Our target is a DUF1127 domain-containing protein from Methylocystaceae, or possibly one domain of it.

The target sequence: MLCTTRTPRRRVRQVSTLDAMTESLRGLRARQDCVTEDDLKREGFTSAELAAHGEEARARVRRLEHAQAH

The starting nanobody, numbered sequentially along its chain: QVQLVESGGGLVQAGGSLRLSCAASGFTSNFPVAHWYRQAPGKEREWVAAIRWAGDSTHYADSVKGRFTISRDNAKNTVYLQMNSLKPEDTAVYYCNVREYRSVGDVGDYWGQGTQVTVSS

A model of the two together, with the target as the first chain:
């Protein structure tokens, strides 16, 4: 017997940690020249998340900033 | 639209405690981050504490570490700031802020109206 149960949940957009970190870093960069790990921790990212995604997030921001300059 | 309602401010003697509340609703993503800021008369607004809504990640300004605790109640969608060992320099308007990451280039930044905390000596 197939029983499909729809869980009643508030519909929310699923945002990856990397996307959120990229956007947080981009926003901080618009306000200051140097963004530290502590700045990102203030935005809610854990040390483990920063270790896992920090290099790629910074690379993505550099690409976005380069694209906007053109 | 995210709605924020603050409460819990008041007058308290030095050494006392207060708990601020920030009831939030209307999130459209899984990545809201709540903050408390404060602004004393004649000073710039300063960051106090942050909590990630979906997790237990908390961070504090050095000036409040060990005295203030940020927490949340998922069932009530409410963030709290427990302020202990209050000092006159903690006197300020305290603001609840939520920053909601929805995608790259799409960030919600929402502020409450503020609640006054006055610490008398």
């Amino acid at each position: 017997m197939l029983c499909t149960t729809r869980t009643p949940r508030r519909r929310v957009r699923q945002v990856s940690t990397l996307d959120a970190m990229t956007e947080s870093l981009r926003g901080l960069r618009a306000r200051q020249d140097c963004v530290t790990e502590d700045d990102l921790k203030r935005e809610g990212f854990t040390s483990a998340e920063l270790a896992a995604h920090g290099e790629e997030a910074r690379a993505r921001v550099r690409r976005l900033e380069h694209a906007q300059a053109h | 639209q995210v709605q924020l309602v603050e409460s819990g401010g008041g007058l308290v003697q030095a050494g006392g405690s207060l708990r601020l509340s920030c009831a939030a609703s209307g999130f459209t993503s899984n990545f809201p981050v709540a903050h408390w800021y404060r602004q004393a008369p004649g000073k710039e607004r300063e960051w106090v504490a942050a909590i990630r809504w979906a997790g237990d990640s908390t961070h504090y300004a050095d000036s409040v570490k060990g005295r203030f605790t940020i927490s949340r109640d998922n069932a009530k969608n409410t963030v709290y700031l427990q302020m202990n060992s209050l000092k006159p320099e903690d006197t300020a308007v305290y603001y609840c802020n939520v920053r909601e990451y929805r995608s790259v280039g799409d960030v919600g930044d929402y502020w409450g109206q503020g609640t006054q905390v006055t610490v008398s000596s």

Every structure and binding outcome here was computed, and none has experimental support.

We began with Gly105Tyr, in the binder's CDR3, and one would expect this variant to bind more tightly than its parent, the starting design. Glycine had offered only a backbone hydrogen bond to the target's Glu23. Tyrosine kept that bond and laid its side chain against Arg26, a turn further along the same helix, plausibly covering surface that had been left bare. Meanwhile, the binder's His59 traded its hydrogen bond to the backbone of target Lys41 for one to Asp38, and settled against Arg42. This variant became the parent.

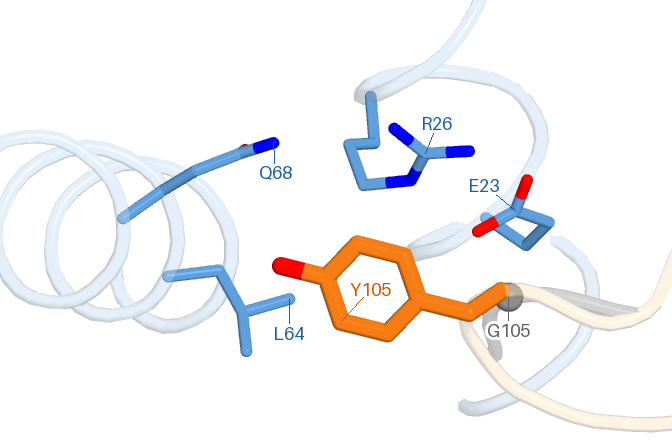
Gly105Tyr near target Glu23 and Arg26, with the old side chain in gray, the new one in orange and target residues in blue. Only one of the repeated predictions is pictured each time, with dashes for its possible hydrogen bonds; the text counts only contacts that most of the models share.

Under the next mutation, Ala50Val in CDR2, interaction with the target was predicted to be favored. Alanine had rested against the target's Arg42, and the larger valine also reached Gly44, in the loop just past that helix. The binder's Val33 drew back from target Glu43 and Gly44, so a somewhat better fit around this corner is a reasonable guess. We carried Val50 forward.

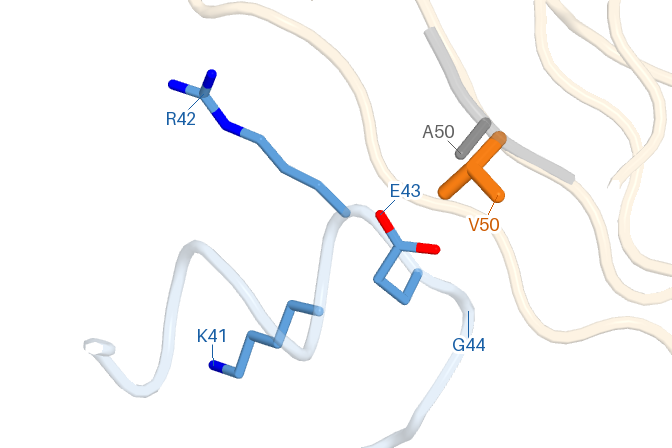
Ala50Val beside target residues Lys41 through Gly44.

Tyr101Trp, in CDR3, likely disfavored complex formation, and strongly. The tyrosine had lain against Ala20, Glu23 and Ser24 on the target helix, hydrogen bonding to Ser24 and Glu43. With tryptophan, no reliable bound structure emerged. Perhaps the larger ring, which also lacks the hydroxyl, could not fit that space. The parent stayed.

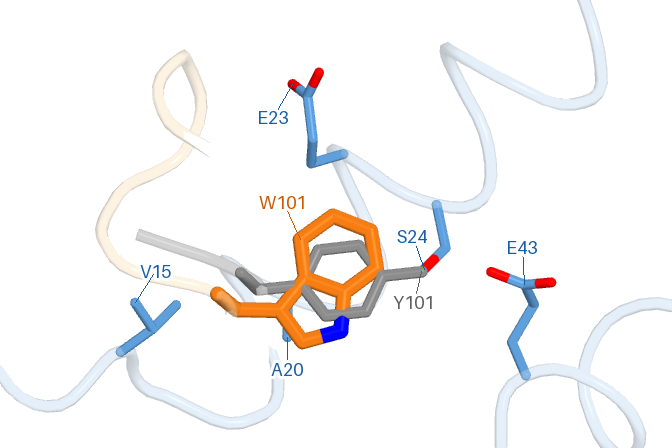
Tyr101Trp with target Ala20, Glu23, Ser24 and Glu43.

For Arg99Lys, also in CDR3, the predicted strength of binding held roughly steady. Arginine had formed a salt bridge with the target's Glu43, which the shorter lysine only grazed. That bridge may have contributed little, or a nearby positive charge may have been enough. We kept the arginine.

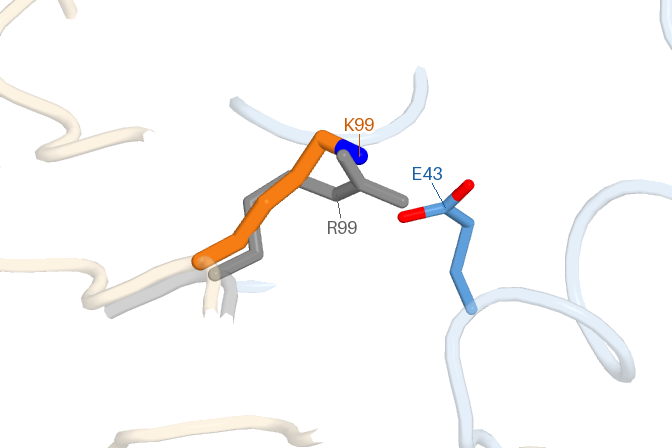
Arg99Lys opposite target Glu43.

Round five combined Val33Leu in CDR1 with Ser103Thr, Tyr105Thr and Asp106Trp in CDR3, and one would expect the result to bind far more weakly than the parent. Val33 had only brushed target Glu43 and Gly44, Ser103 had been marginally near Arg13 and Glu23, and Asp106 had just skimmed Glu23. Tyr105 had the firmer contacts, with Glu23 and Arg26. The variant could not be placed with confidence and was dropped, with no way to assign blame among its mutations.

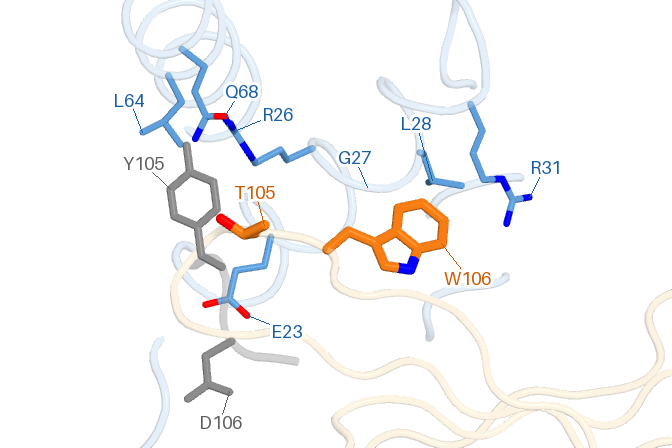
Tyr105Thr and Asp106Trp near target Glu23, Arg26 and Leu64.

With Arg102Tyr, in CDR3, the modelled interaction was disfavored. The arginine's backbone had hydrogen bonded to Arg13, in a loop near the target's N terminus. Tyrosine leaned against Arg13 without that bond, and the binder's His35 lost its hydrogen bond to the backbone of target Arg42. In this parent, the new packing apparently did not repay those losses, and the mutation was set aside.

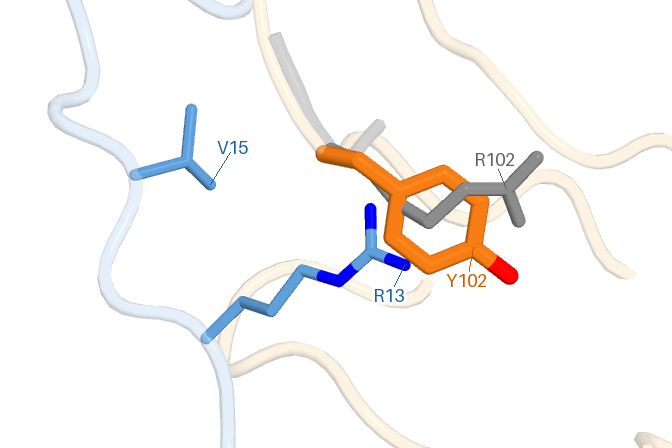
Arg102Tyr alongside target Arg13 and Val15.

Val107Asn, further along CDR3, likely worked strongly against complex formation. Valine had sat against the target's Glu23. Asparagine kept that contact and added a hydrogen bond, while the binder's Tyr101 lost its bond to target Ser24. The contacts hardly explain so large a drop, though stripping water from a polar amide can cost more than a new bond returns. Valine stayed.

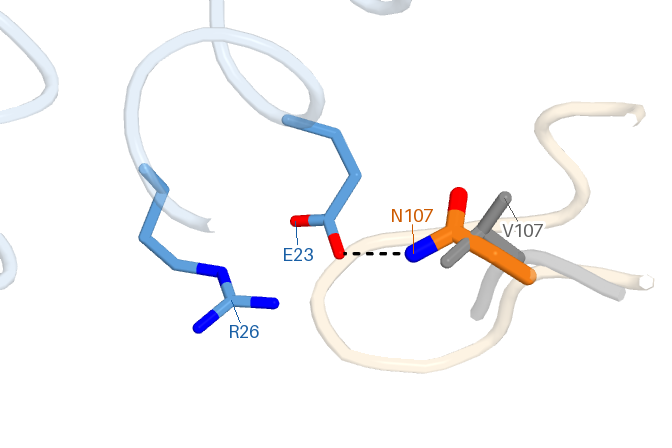
Val107Asn next to target Glu23 and Arg26.

For Arg52Asn, in CDR2, the computed strength of binding shrank sharply. Arginine had rested on the target's Gly44, hydrogen bonded to its backbone and formed a salt bridge with Glu49. Asparagine is short and neutral, so presumably it could not span those sites, and the prediction found no convincing complex. We retained Arg52.

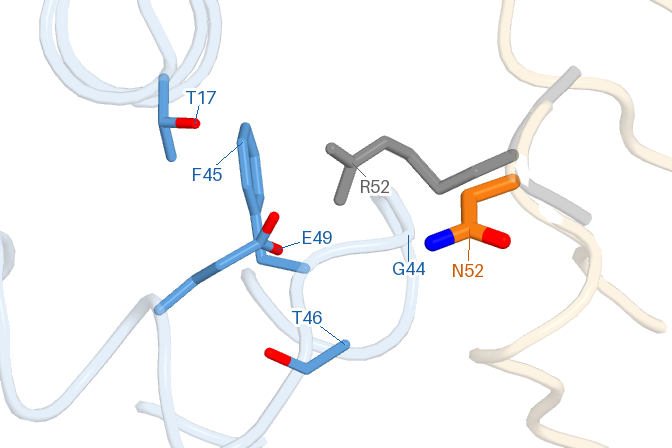
Arg52Asn with target Gly44, Phe45 and Glu49.

Round nine brought together Ser29Asn, Arg52His, Tyr101Asn and Tyr105Pro, a variant one would expect to bind much more weakly than the parent. These mutations touched every CDR, replacing the residues that met target Arg13, the Gly44 and Glu49 patch, and the helix from Ala20 to Arg26. No trustworthy pose remained. Earlier rounds made positions 52 and 101 suspects, but this one could not separate the causes, and the parent was unchanged.

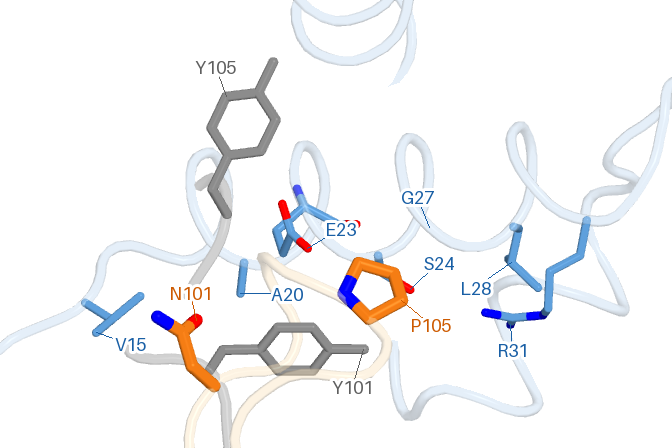
Tyr101Asn and Tyr105Pro, laid onto the earlier design's pose, near target Ala20, Glu23 and Ser24.

Under Tyr105Leu, the predicted interaction was essentially unaffected. Like tyrosine, leucine kept the backbone hydrogen bond to target Glu23 and lay against Arg26, while the neighboring binder residue Val104 picked up contact with target Asp19. This suggested that nonpolar bulk was enough here, with no need for a ring. Having nothing to gain, we kept tyrosine.

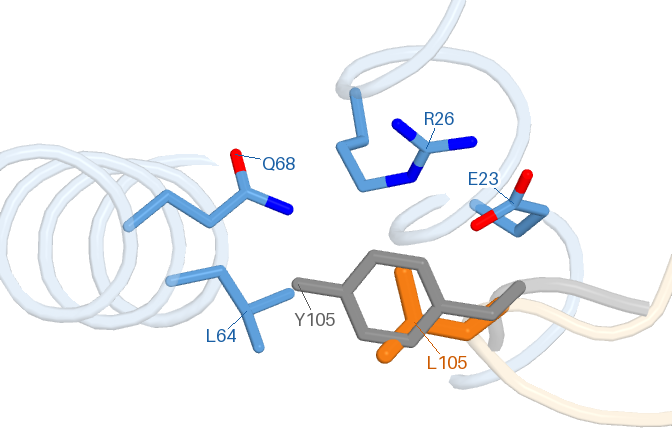
Tyr105Leu facing target Glu23, Arg26 and Leu64.

Phe31Leu, in CDR1, likely made complex formation much less favorable. Phenylalanine had nestled among the target's Val15, Thr17, Ala20 and Phe45, linking two stretches far apart in sequence. Leucine reached only Val15, and the binder's Arg52 no longer rested on target Gly44. It was hydrophobic but probably too small to fill the site, and it was not adopted.

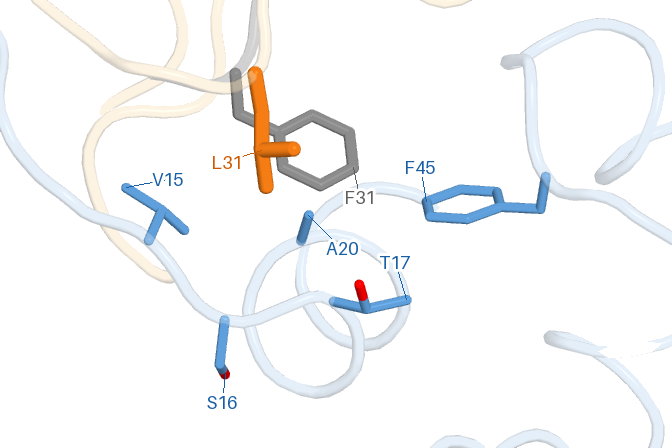
Phe31Leu among target Val15, Thr17, Ala20 and Phe45.

For the combination of Thr28Ile, Asn30Arg, Tyr101Leu and Tyr105Phe, predicted binding strength fell steeply. In CDR1, Thr28 and Asn30 had paired backbone to backbone with the target's Arg13, and Asn30 had also hydrogen bonded to Gln14 and the backbone of Val15. The two CDR3 tyrosines had covered the helix around Glu23. Either region could have suffered, but without a dependable bound model we could not tell, and the parent stood.

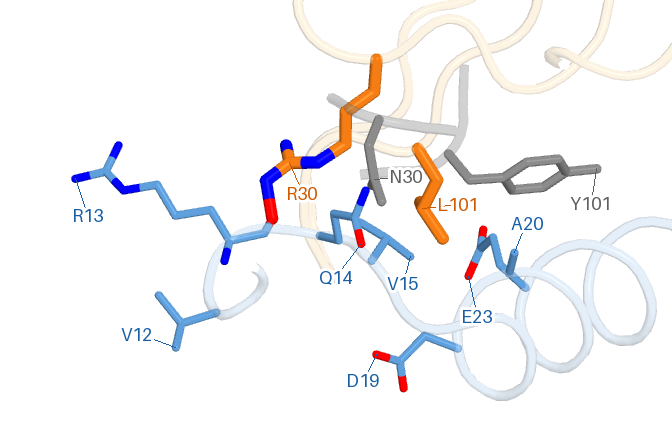
Tyr101Leu and Asn30Arg with target Arg13, Gln14, Val15, Ala20 and Glu23.

Next came Val33Tyr, in CDR1, which one would expect to bind far less tightly than the parent. Where valine had scarcely met target Glu43 and Gly44, tyrosine pressed against Phe45. But the binder's Phe31 lost its own contact with Phe45, Arg52 stopped packing against target Gly44, and Tyr105 lost its backbone bond to target Glu23. The ring seemed to win its contact by crowding out others, so valine remained.

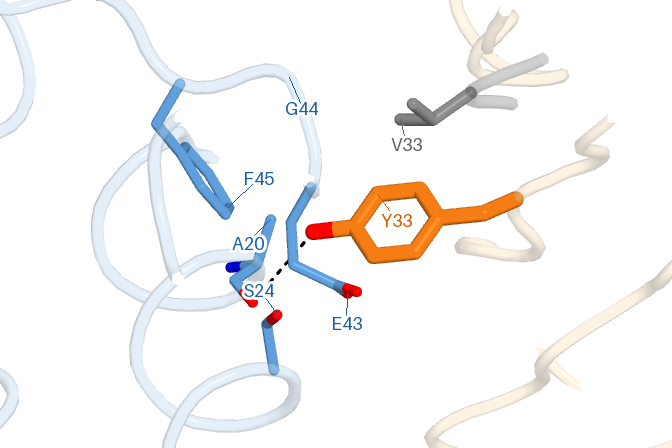
Val33Tyr near target Glu43, Gly44 and Phe45.

With Tyr105Phe alone, the computed interaction was about the same as the parent's. Phenylalanine preserved the backbone bond to target Glu23 and the contact with Arg26, and also reached Leu64. The binder's Val104 again met target Asp19. The hydroxyl therefore looked dispensable, and this mutation was unlikely to explain round twelve by itself. The parent kept its tyrosine.

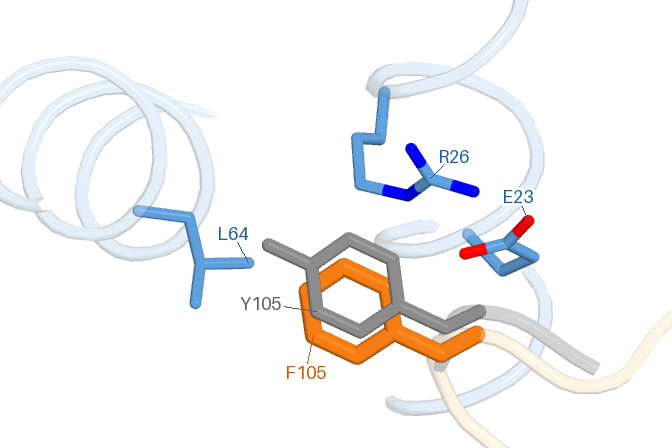
Tyr105Phe with target Glu23, Arg26 and Leu64.

Ser103Pro, in CDR3, likely disfavored complex formation by a wide margin. Serine had made only glancing contact with target Arg13 and Glu23, yet the proline variant had no well-defined pose. Proline restricts the backbone and removes an amide hydrogen, so it may have distorted the loop that carried Tyr101 and Tyr105. We left serine in place.

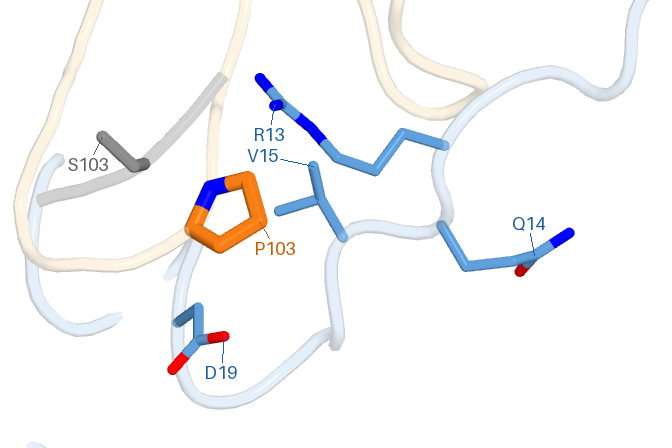
Ser103Pro near target Arg13, Gln14, Val15 and Asp19.

For Phe27Asp, at the start of CDR1, the modelled strength of binding dropped greatly. Phenylalanine had no lasting contact with the target, but with aspartate the complex could not be reliably modelled. This residue often tucks into a nanobody's own fold, so a charge there may have unsettled CDR1. The mutation was discarded.

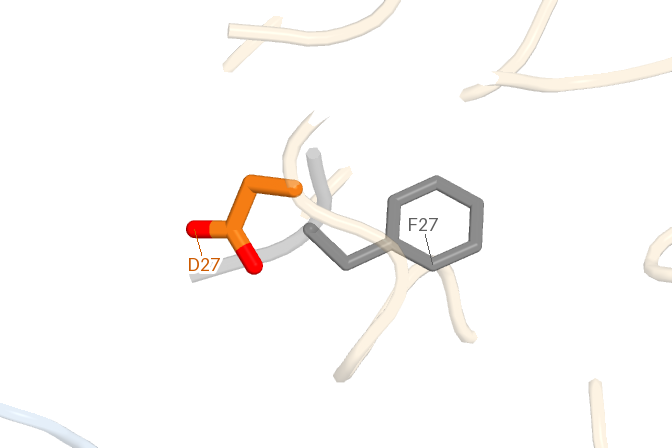
Phe27Asp, with no target residue close enough to be drawn.

Then came Tyr105Asp, which one would expect to bind more weakly than the parent. Aspartate kept the backbone bond to target Glu23 and replaced the packing on Arg26 with a salt bridge. It also put a negative charge close to Glu23. Repulsion and lost nonpolar contact probably outweighed the bridge, and tyrosine stayed.

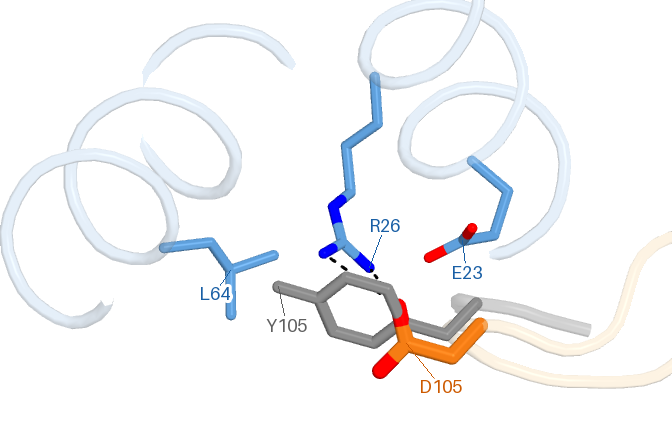
Tyr105Asp beside target Glu23 and Arg26.

Under Phe27Tyr, interaction with the target was predicted to be strongly disfavored. Neither ring made steady contact with the target, and the only contact lost was that of the binder's Arg52 with target Gly44. That leaves the size of the effect largely unexplained, although, as with aspartate, a polar group may have disturbed the support for CDR1. Phe27 was retained.

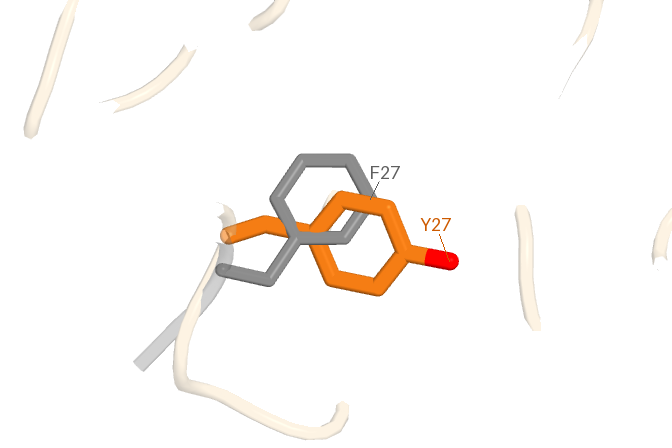
Phe27Tyr, with no target residue near enough to show.

Round nineteen joined Phe31Trp and Pro32Gln in CDR1, Gly55Val in CDR2 and Arg102Tyr in CDR3, and together they likely favored complex formation. Tryptophan kept phenylalanine's contacts with target Val15, Thr17, Ala20 and Phe45, and added a hydrogen bond to Thr17. Positions 32 and 55 had no steady target contact before or after. Tyr102 again swapped a backbone bond for packing on target Arg13. Elsewhere, the binder's Val104 gained contact with target Asp19, while Tyr101 lost its hydrogen bonds to target Ser24 and Glu43.

Trp31 was a tempting explanation, but it was never tried alone, so the credit belonged to the set. Remember that Arg102Tyr had lowered predicted binding by itself; here it was either offset or helped by its new context. All four mutations were carried forward.

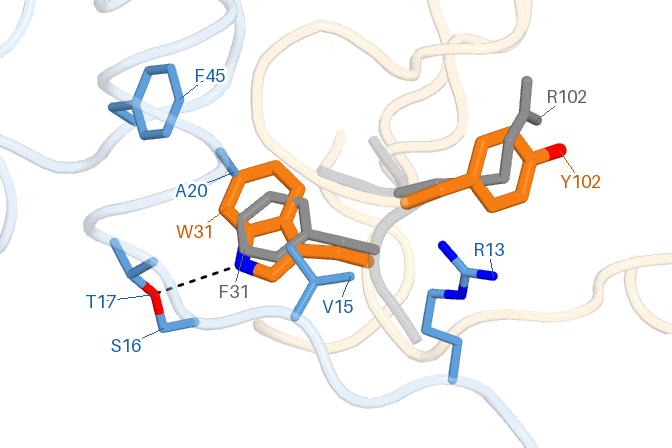
Phe31Trp and Arg102Tyr with target Arg13, Val15, Thr17, Ala20 and Phe45.

That gave us the best design overall, carrying Phe31Trp, Pro32Gln, Ala50Val, Gly55Val, Arg102Tyr and Gly105Tyr. Its interface was modelled with confidence, and it was predicted to bind far better than the starting nanobody.

The final sequence: QVQLVESGGGLVQAGGSLRLSCAASGFTSNWQVAHWYRQAPGKEREWVAVIRWAVDSTHYADSVKGRFTISRDNAKNTVYLQMNSLKPEDTAVYYCNVREYYSVYDVGDYWGQGTQVTVSS

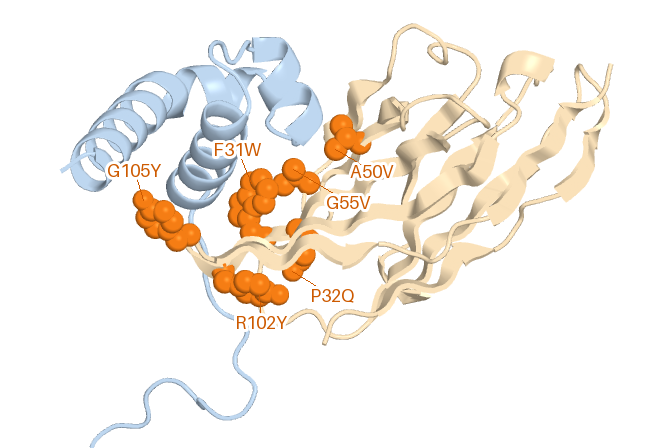
The whole final complex, with the target in pale blue, the binder in pale orange and the side chains that differ from the start as orange spheres.

So what does this target want from a binder? The predictions favored a large aromatic at binder position 31, filling the site formed by target Val15, Thr17, Ala20 and Phe45, with binder residues 28 to 30 running along the target's Arg13 loop. Against the helix around Glu23, they favored tyrosine over tryptophan at binder position 101, valine over asparagine at 107, and a bulky uncharged side chain at 105, where tyrosine, phenylalanine and leucine all served. Around target Arg42 to Glu49, they favored valine at binder position 50 and a long, positive arginine at 52, while 99 accepted arginine or lysine.

They argued against shrinking binder residue 31, putting a large ring at 33, placing an acid at 105 or a proline at 103, and making Phe27 more polar, even though it had no steady hold on the target. Above all, they favored filling space while preserving neighboring contacts, because a new hydrogen bond or salt bridge was no guarantee of better predicted binding.